# Tuning an antibody against a GIN domain protein, swap by swap

The target is a putative auto-transporter adhesin head GIN domain-containing protein: MKTTIKTLLTASLMAFALSSAVFITNVSAIEKDPDATMKISTFKKISVEGNVEVTIIQRNHSGISYANDNTGTAKVMQSGDHLKITSTSPEKAKLTVYVNDFYRIEASENAIVKTEGKLSTKYLQIFLTGNAHAEINTSSEGLYTVISDHANLKLSGSTDMHTLVMGKSQKLTIDKFAALKTNISSIETVAVEQELAAIK

The starting antibody Fv, with its heavy chain (HC) and light chain (LC) each numbered sequentially: VH: QVQLQQSGAELVRAGSSVKMSCKASGYSFTDSFFNWVKQRPGQGLEWIGYIFPYAGFTSYNEKFKGKTTLTVDRSSSTAYMQLRSLTSEDAAVYFCARAGPPDGEGGYGPFDSWGQGTTLTVSS VL: DIQMTQTTSSLSASLGDRVTISCRASQDISNRLNWYQQKPDGTVKLLIYYASNLQSGVPSRFSGSGSGTDYSLTISNLEHEDIATYFCQQHYGRVWTFGGGTKLEIK

Computed backbone of the complex, before any changes:
């Protein structure tokens, strides 16, 4: 029966290793791999989906880590210059993302994206769907924002030209935001184009 | 190498509809805005509108609201433009164009890649 | 809508010449101006963006200048391949608009 005990311990270690490997590989790849300090390649776009809160901080390098008060887990995938973060737990995943030369934020479902400090970029795009919430402090020459479904955006800082696409169910807070010019379009074209899209 | 391949010439009866296509390759289809441009014989260029393939959002030149519907099929990296209630005023060459990455100013990139154009002829 | 005016609809010049094509906006467009070339076969390509930036792969004999409402495309040392129609385009307003085009012919 001694062999049975070692087999159970081995099976337990393999189960933990498999769970740890999947969990750590998808989310803790940066935290678990001390020999590859920054395994994240440079990226220029981020997508955040599910029960995830991301704090974006601009630095001279790219990186990702769990926040100190994190209690959830997320899957992190990278394809080219696009970083995608999705929740993998019922608890909210909280991450810090370091960006450098960066231009697009996408958030969907119940995702929350915030900046710490100011994002200084020549151009910035913000696309919010579902019930996503974003609080973005930006200094840019061009800002393009799309707010759809029931998403909310709070902007601070400034831009030279703000192109804004939103409907009526969304919230935009701009009391600390300045734009030299704002071009506004409605999501909708809505009654006719939605009807025609359904026909196709 | 970015390429935009448009569907072939169309001859369509006045009052009917037409749907033309633009297939993209050489880049991530959902990353860029897709624009459509009209050129009537001997005339300049008119911007019709754009669609953003990631989310399916559209923005139209007011002149073309009600005339046009822009859609995409992400799985085939193909953008579509439907024109309805065709008249002789709709006879033109139609271009698709990609708005390039935002390394320029003004909210959208320039049209850095163009399709070859689709000629639409409208018969009475 | 912002109107873009190219007052010269047709221009004739000799090989090796330097030509300037003008474009005027009905209001200040803050350098949000692109230049496109349409060859006789109908193909269109980007030459200049944001008033003065040369697109990758475009010969350095093409240059753009101007600000506010007045913009220019300059072609130095004309070649046969430069036979085309040249369009300016603004992307400052809600509706993007093009100039009427300037057709360049080489004698």

All structures and outcomes here come from computer prediction rather than measurement, and real binding may differ.

## Round 1

The variant carries HC S32M, HC F33Y and LC Y92L; predicted affinity falls far below that of the parent, our starting design. In the parent, HC F33 rests against target Y144, LC Y92 lies across target M161 and K181, and HC S32 has no steady partner.

The variant has no reliable docked structure, so its contacts are unknown. Adding a hydroxyl to one contacting ring or replacing the other with leucine could spoil the fit, but we can't separate the swaps.

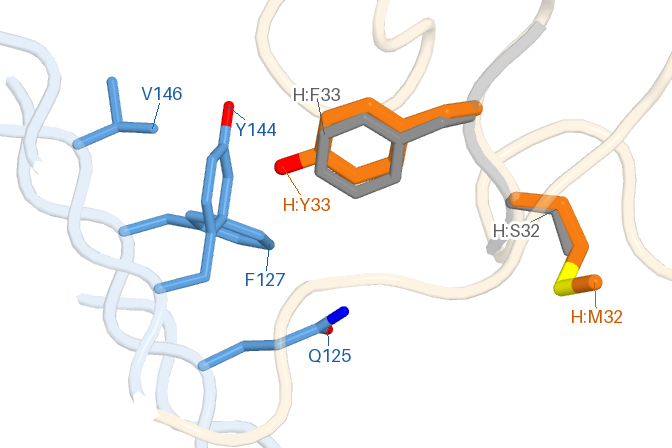
HC F33Y and S32M laid onto the parent's pose near target Q125, F127, Y144 and V146, with old side chains gray, new ones orange and target residues blue. In every panel, a dashed line is a polar contact in that particular model; the description keeps to bonds found in a majority of the models.

## Round 2

Introducing HC D103N and LC G93S sharply lowers predicted affinity, and the model can no longer place the antibody with confidence. The old contacts offer little explanation: HC D103 has no stable partner, and LC G93 only grazes target N183. The lost charge might matter, or the third LC loop may need glycine's flexibility.

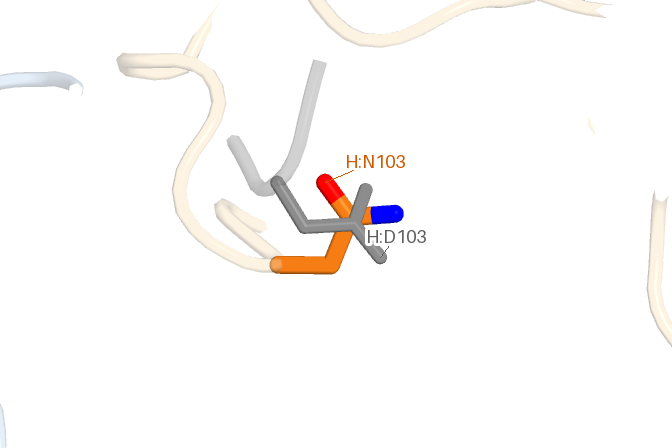
HC D103N laid onto the parent's pose, with no target residue close enough to draw.

## Round 3

Against the target, HC Y50K, HC Y108R and LC R94K make for a much worse predicted binder. All change contacting residues. HC Y50 hydrogen-bonds to target Y144, HC Y108 leans on target Y144 and T163, and LC R94 hydrogen-bonds to the backbone of target I184.

No convincing pose emerges. Trading the tyrosines around target Y144 for flexible, positively charged side chains plausibly hurts, though the LC swap could contribute too.

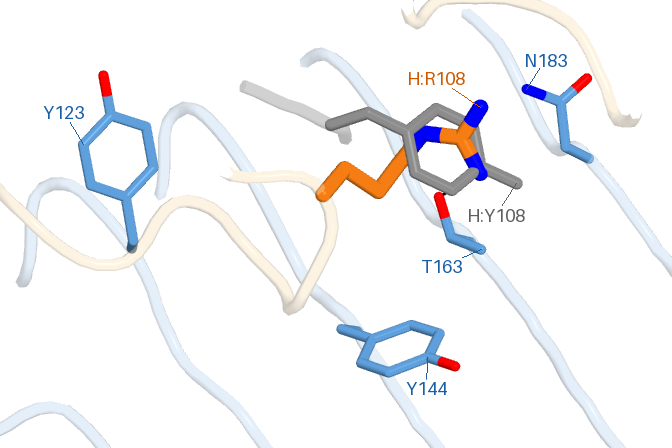
HC Y108R with target Y123, Y144, T163 and N183.

## Round 4

HC G100P, compared with the parent, produces looser predicted binding. This glycine in the third HC loop makes no lasting contact with the target, and the variant's placement is uncertain, so contacts don't explain the drop. Proline restricts the backbone, which may suit the loop poorly in this particular parent.

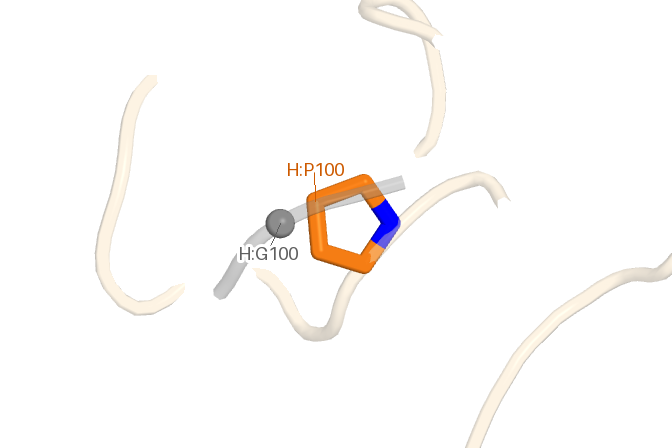
HC G100P, with no target residue within drawing range.

## Round 5

As a result of HC T30S, G107T and Y108A, predicted affinity is neither gained nor lost to any clear degree. HC position 30 brushes target R104 before and after, while HC 107 shifts its glancing contact from target Y144 to Q125. HC A108 still meets target Y144 but no longer reaches T163.

The large ring at HC 108 therefore looks dispensable here, unless the other swaps compensate. We keep the starting design.

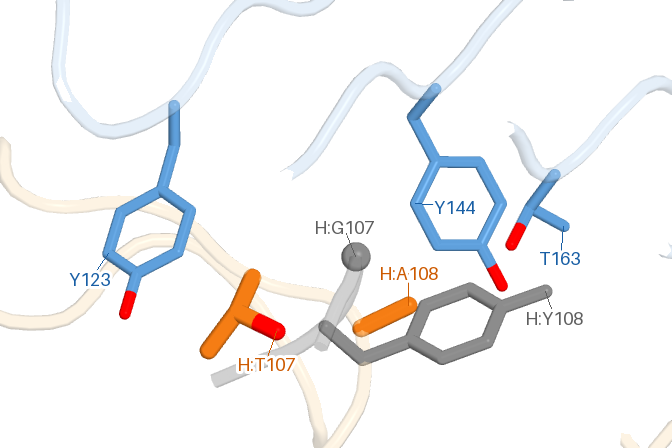
HC Y108A and G107T with target Y123, Y144 and T163.

## Round 6

This variant combines HC D31S, HC Y50I and LC Y92R; expected affinity drops steeply, with no dependable pose to inspect. In the parent, HC D31 forms salt bridges with target K45 and R104, which a neutral serine cannot do. Isoleucine cannot make HC Y50's hydrogen bond to target Y144, and arginine at LC 92 would bring a positive charge close to target K181. Any of these could be responsible.

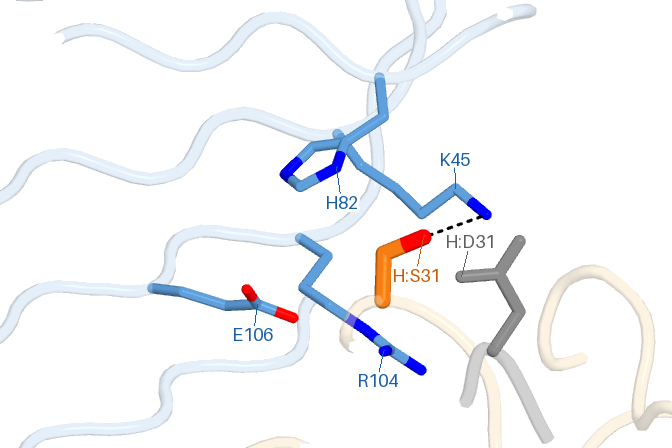
HC D31S with target K45, H82, R104 and E106.

## Round 7

Introducing HC A55R, F57V and A99G greatly increases predicted affinity. HC A55 has no steady contact, but arginine there forms a salt bridge with target E106 and lies against F127. That suits a side chain with a charged tip on a long, greasy stem. The smaller HC V57 keeps target V146 and exchanges I187 for V165. HC 99 stays out of steady contact.

The pose also shifts. HC Y54 gains contact with target R104, and LC R94 with target N183. HC Y108 leaves target T163, while hydrogen bonds from HC D31's backbone to target R104 and from LC R32 to the backbone of target E141 disappear.

The new salt bridge is an attractive explanation, but no swap is tested alone. All three go into the new parent.

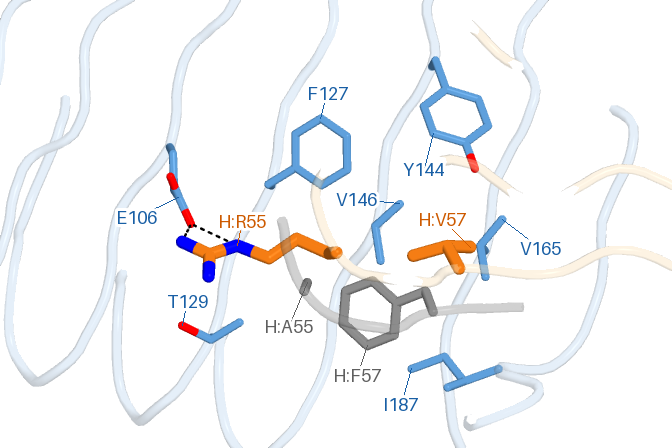
HC F57V and A55R with target residues including E106, F127, V146, V165 and I187.

## Round 8

Against the target, HC Y50F, HC D103R and LC R32A make for a far weaker predicted binder, one the model cannot dock convincingly. Phenylalanine lacks the hydroxyl that HC Y50 offers target Y144. HC D103, which now touches target Y103, has its charge reversed. Alanine at LC 32 gives up a salt bridge with target D160 and the reach to lie against M161. Poorer charge matching is a reasonable suspect, though unproven.

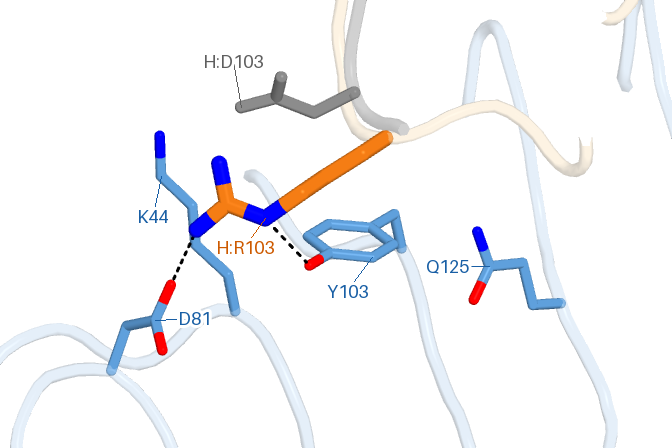
HC D103R with target K44, D81, Y103 and Q125.

## Round 9

HC F33Y, HC Y54L and LC Y92R, compared with the parent, produce much looser predicted binding and no trustworthy pose. HC Y54 spreads its ring over target R104, E106 and F127 and hydrogen-bonds to E106. Leucine offers neither that flat face nor the hydroxyl. The other swaps again disturb the rings facing target Y144 and M161, so the blame can't be assigned.

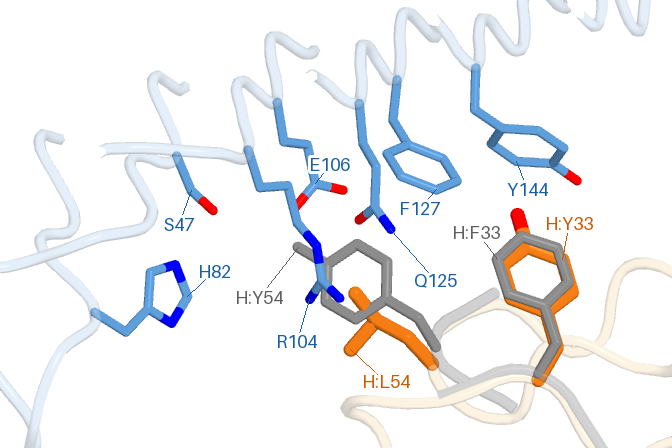
HC Y54L and F33Y laid onto the parent's pose, with target residues including R104, E106, F127 and Y144.

## Round 10

As a result of HC G100P and LC Y92F, the antibody gains predicted affinity. LC F92 keeps tyrosine's contacts with target M161 and K181 and its backbone hydrogen bond to N183, and adds L180. A ring without a hydroxyl seems well suited to this largely greasy patch.

HC P100 makes no steady contact itself. Elsewhere, HC D31 gains contact with target Y103 and a backbone hydrogen bond to Q125, HC G107's backbone bonds to target Y123, and HC Y50 loses its bond to target Y144.

The same proline was unfavorable alone in round 4. Either the changed parent accommodates it or LC Y92F outweighs its cost. Both swaps carry forward.

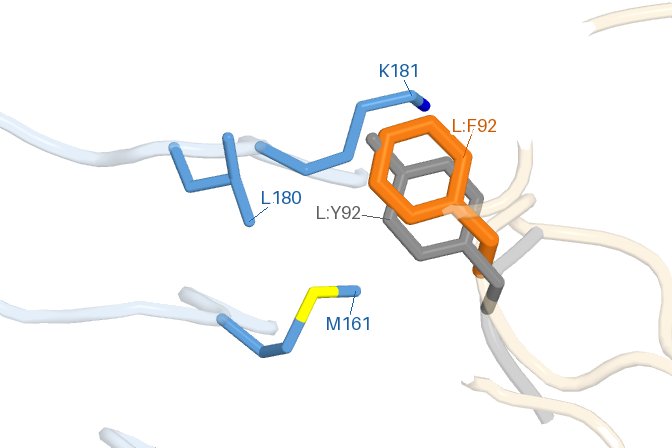
LC Y92F with target M161, L180 and K181.

## Round 11

The variant has LC I29V alone; predicted affinity roughly matches the parent's. Neither side chain steadily touches the target, so trimming a methyl group may matter little. A salt bridge appears between HC D103 and target K44 without a clear benefit, and the parent stays.

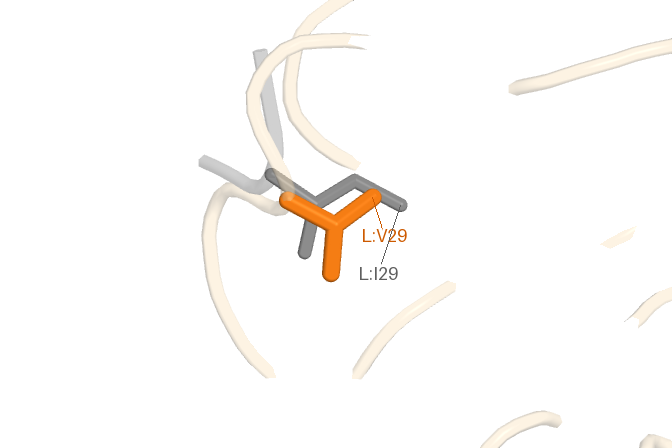
LC I29V, with no target residue near enough to show.

## Round 12

Introducing HC G107L, LC S30K and LC R94Y cuts predicted affinity heavily and leaves the pose unresolved. HC G107 hydrogen-bonds to target Y123 through its backbone, and leucine could crowd that approach, although threonine was tolerated in an earlier parent. LC S30 only skims target L180. LC R94 sits against target N183 and makes a backbone hydrogen bond with it, an arrangement that a rigid ring might disrupt. The individual effects remain unknown.

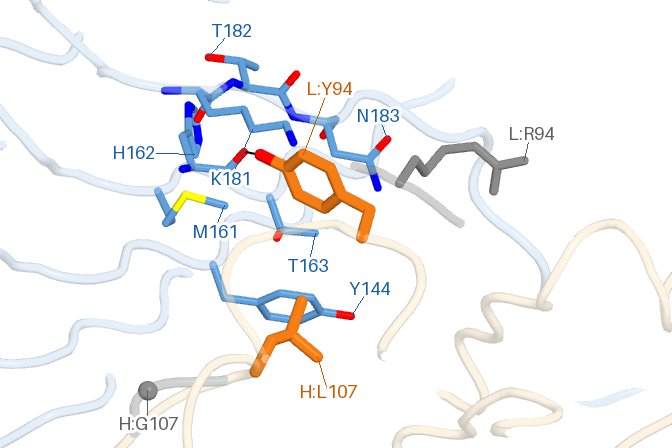
LC R94Y and HC G107L with target residues including Y144, M161, T163, K181 and N183.

## Round 13

Against the target, HC F52L makes for a worse predicted binder. Phenylalanine spans target Q125, F127 and Y144, whereas leucine reaches only F127 and Y144. Nearby, HC T30 loses its backbone hydrogen bond to target R104, and HC D31 lets go of target Y103 and Q125.

HC D103 picks up target K44 and Y103, evidently too little to compensate. The broad ring at HC 52 seems to fill this aromatic patch and help seat the neighboring loop.

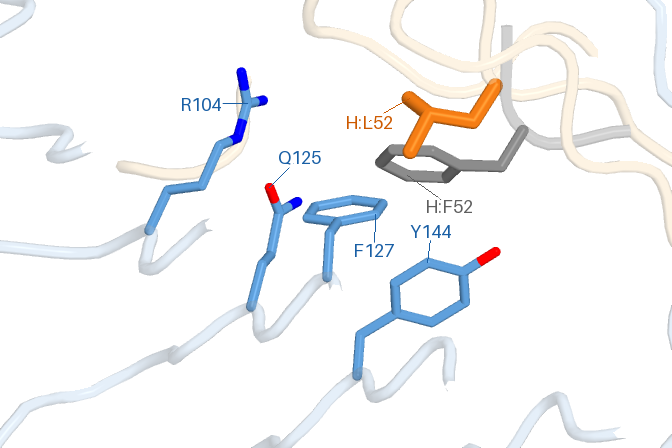
HC F52L with target R104, Q125, F127 and Y144.

## Round 14

HC F33Y, compared with the parent, produces far looser predicted binding. The tyrosine still meets target Y144, but the pose shifts. HC D31 loses target Y103 and Q125, and HC Y108 loses target G142, while HC D103 gains target Y103.

The only chemical change is a hydroxyl, which suggests there is no comfortable room for one here. This swap may also account for some of the damage in rounds 1 and 9.

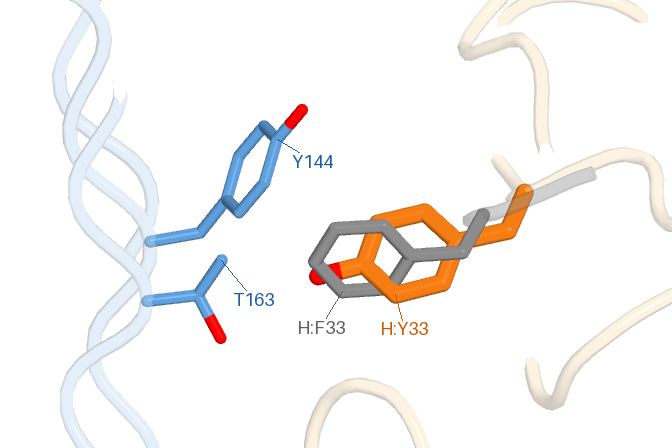
HC F33Y with target Y144 and T163.

## Round 15

As a result of HC G109L, predicted affinity rises. Neither glycine nor leucine holds a steady contact with the target, so the effect is probably indirect. Next door, HC Y108 gains a backbone hydrogen bond to target Y123 and leaves Y144, and HC D103 forms a salt bridge with target K44.

That bridge also appeared in rounds 11 and 13 without an improvement, so it is unlikely to be the whole story. Leucine may steady the third HC loop in a useful shape. The swap is kept.

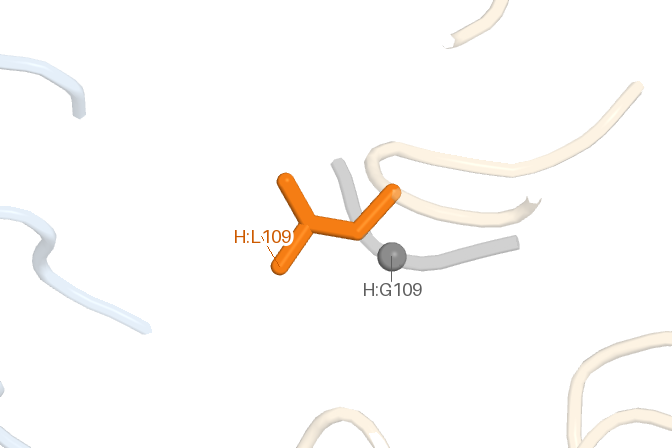
HC G109L, with no target residue close enough to appear.

## What this target wants

The best design comes from round 15 and is predicted to bind far better than the start, in a confidently modelled pose. It carries HC A55R, F57V, A99G, G100P and G109L, plus LC Y92F.

Its sequence is: VH: QVQLQQSGAELVRAGSSVKMSCKASGYSFTDSFFNWVKQRPGQGLEWIGYIFPYRGVTSYNEKFKGKTTLTVDRSSSTAYMQLRSLTSEDAAVYFCARGPPPDGEGGYLPFDSWGQGTTLTVSS VL: DIQMTQTTSSLSASLGDRVTISCRASQDISNRLNWYQQKPDGTVKLLIYYASNLQSGVPSRFSGSGSGTDYSLTISNLEHEDIATYFCQQHFGRVWTFGGGTKLEIK

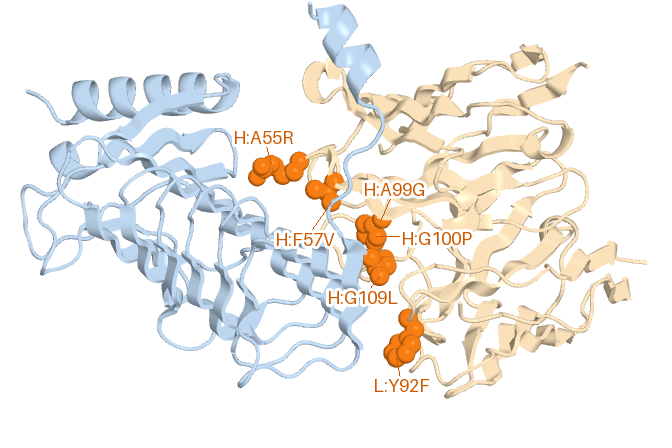
The whole final complex, with the target pale blue, the binder pale orange and side chains that differ from the start as orange spheres.

The predictions favor an aromatic center, with phenylalanine at HC 33 against target Y144 and at HC 52 across target Q125, F127 and Y144. Single swaps support both positions: avoid an added hydroxyl at HC 33 and a smaller leucine at HC 52.

Around that center, they favor matched charges, although this evidence comes from contacts and combined swaps. Acidic HC D31 faces target K45 and R104, and HC D103 faces target K44. Basic HC R55 pairs with target E106, which also bonds to HC Y54, and LC R32 pairs with target D160. Variants that neutralize or reverse these charges all fare badly.

The nonpolar edges appear to suit a compact HC V57 against target V146 and V165, and a ring at LC 92 against target M161, L180 and K181. Leucine or arginine at LC 92 turns up only in much weaker predicted binders, as do replacements of LC R94 beside target N183.

Finally, the predictions favor a third HC loop that presents the backbone of HC G107 and Y108 to target Y123. Leucine at HC 109 helps without a steady contact of its own, while proline at HC 100 should be judged together with the rest of the design.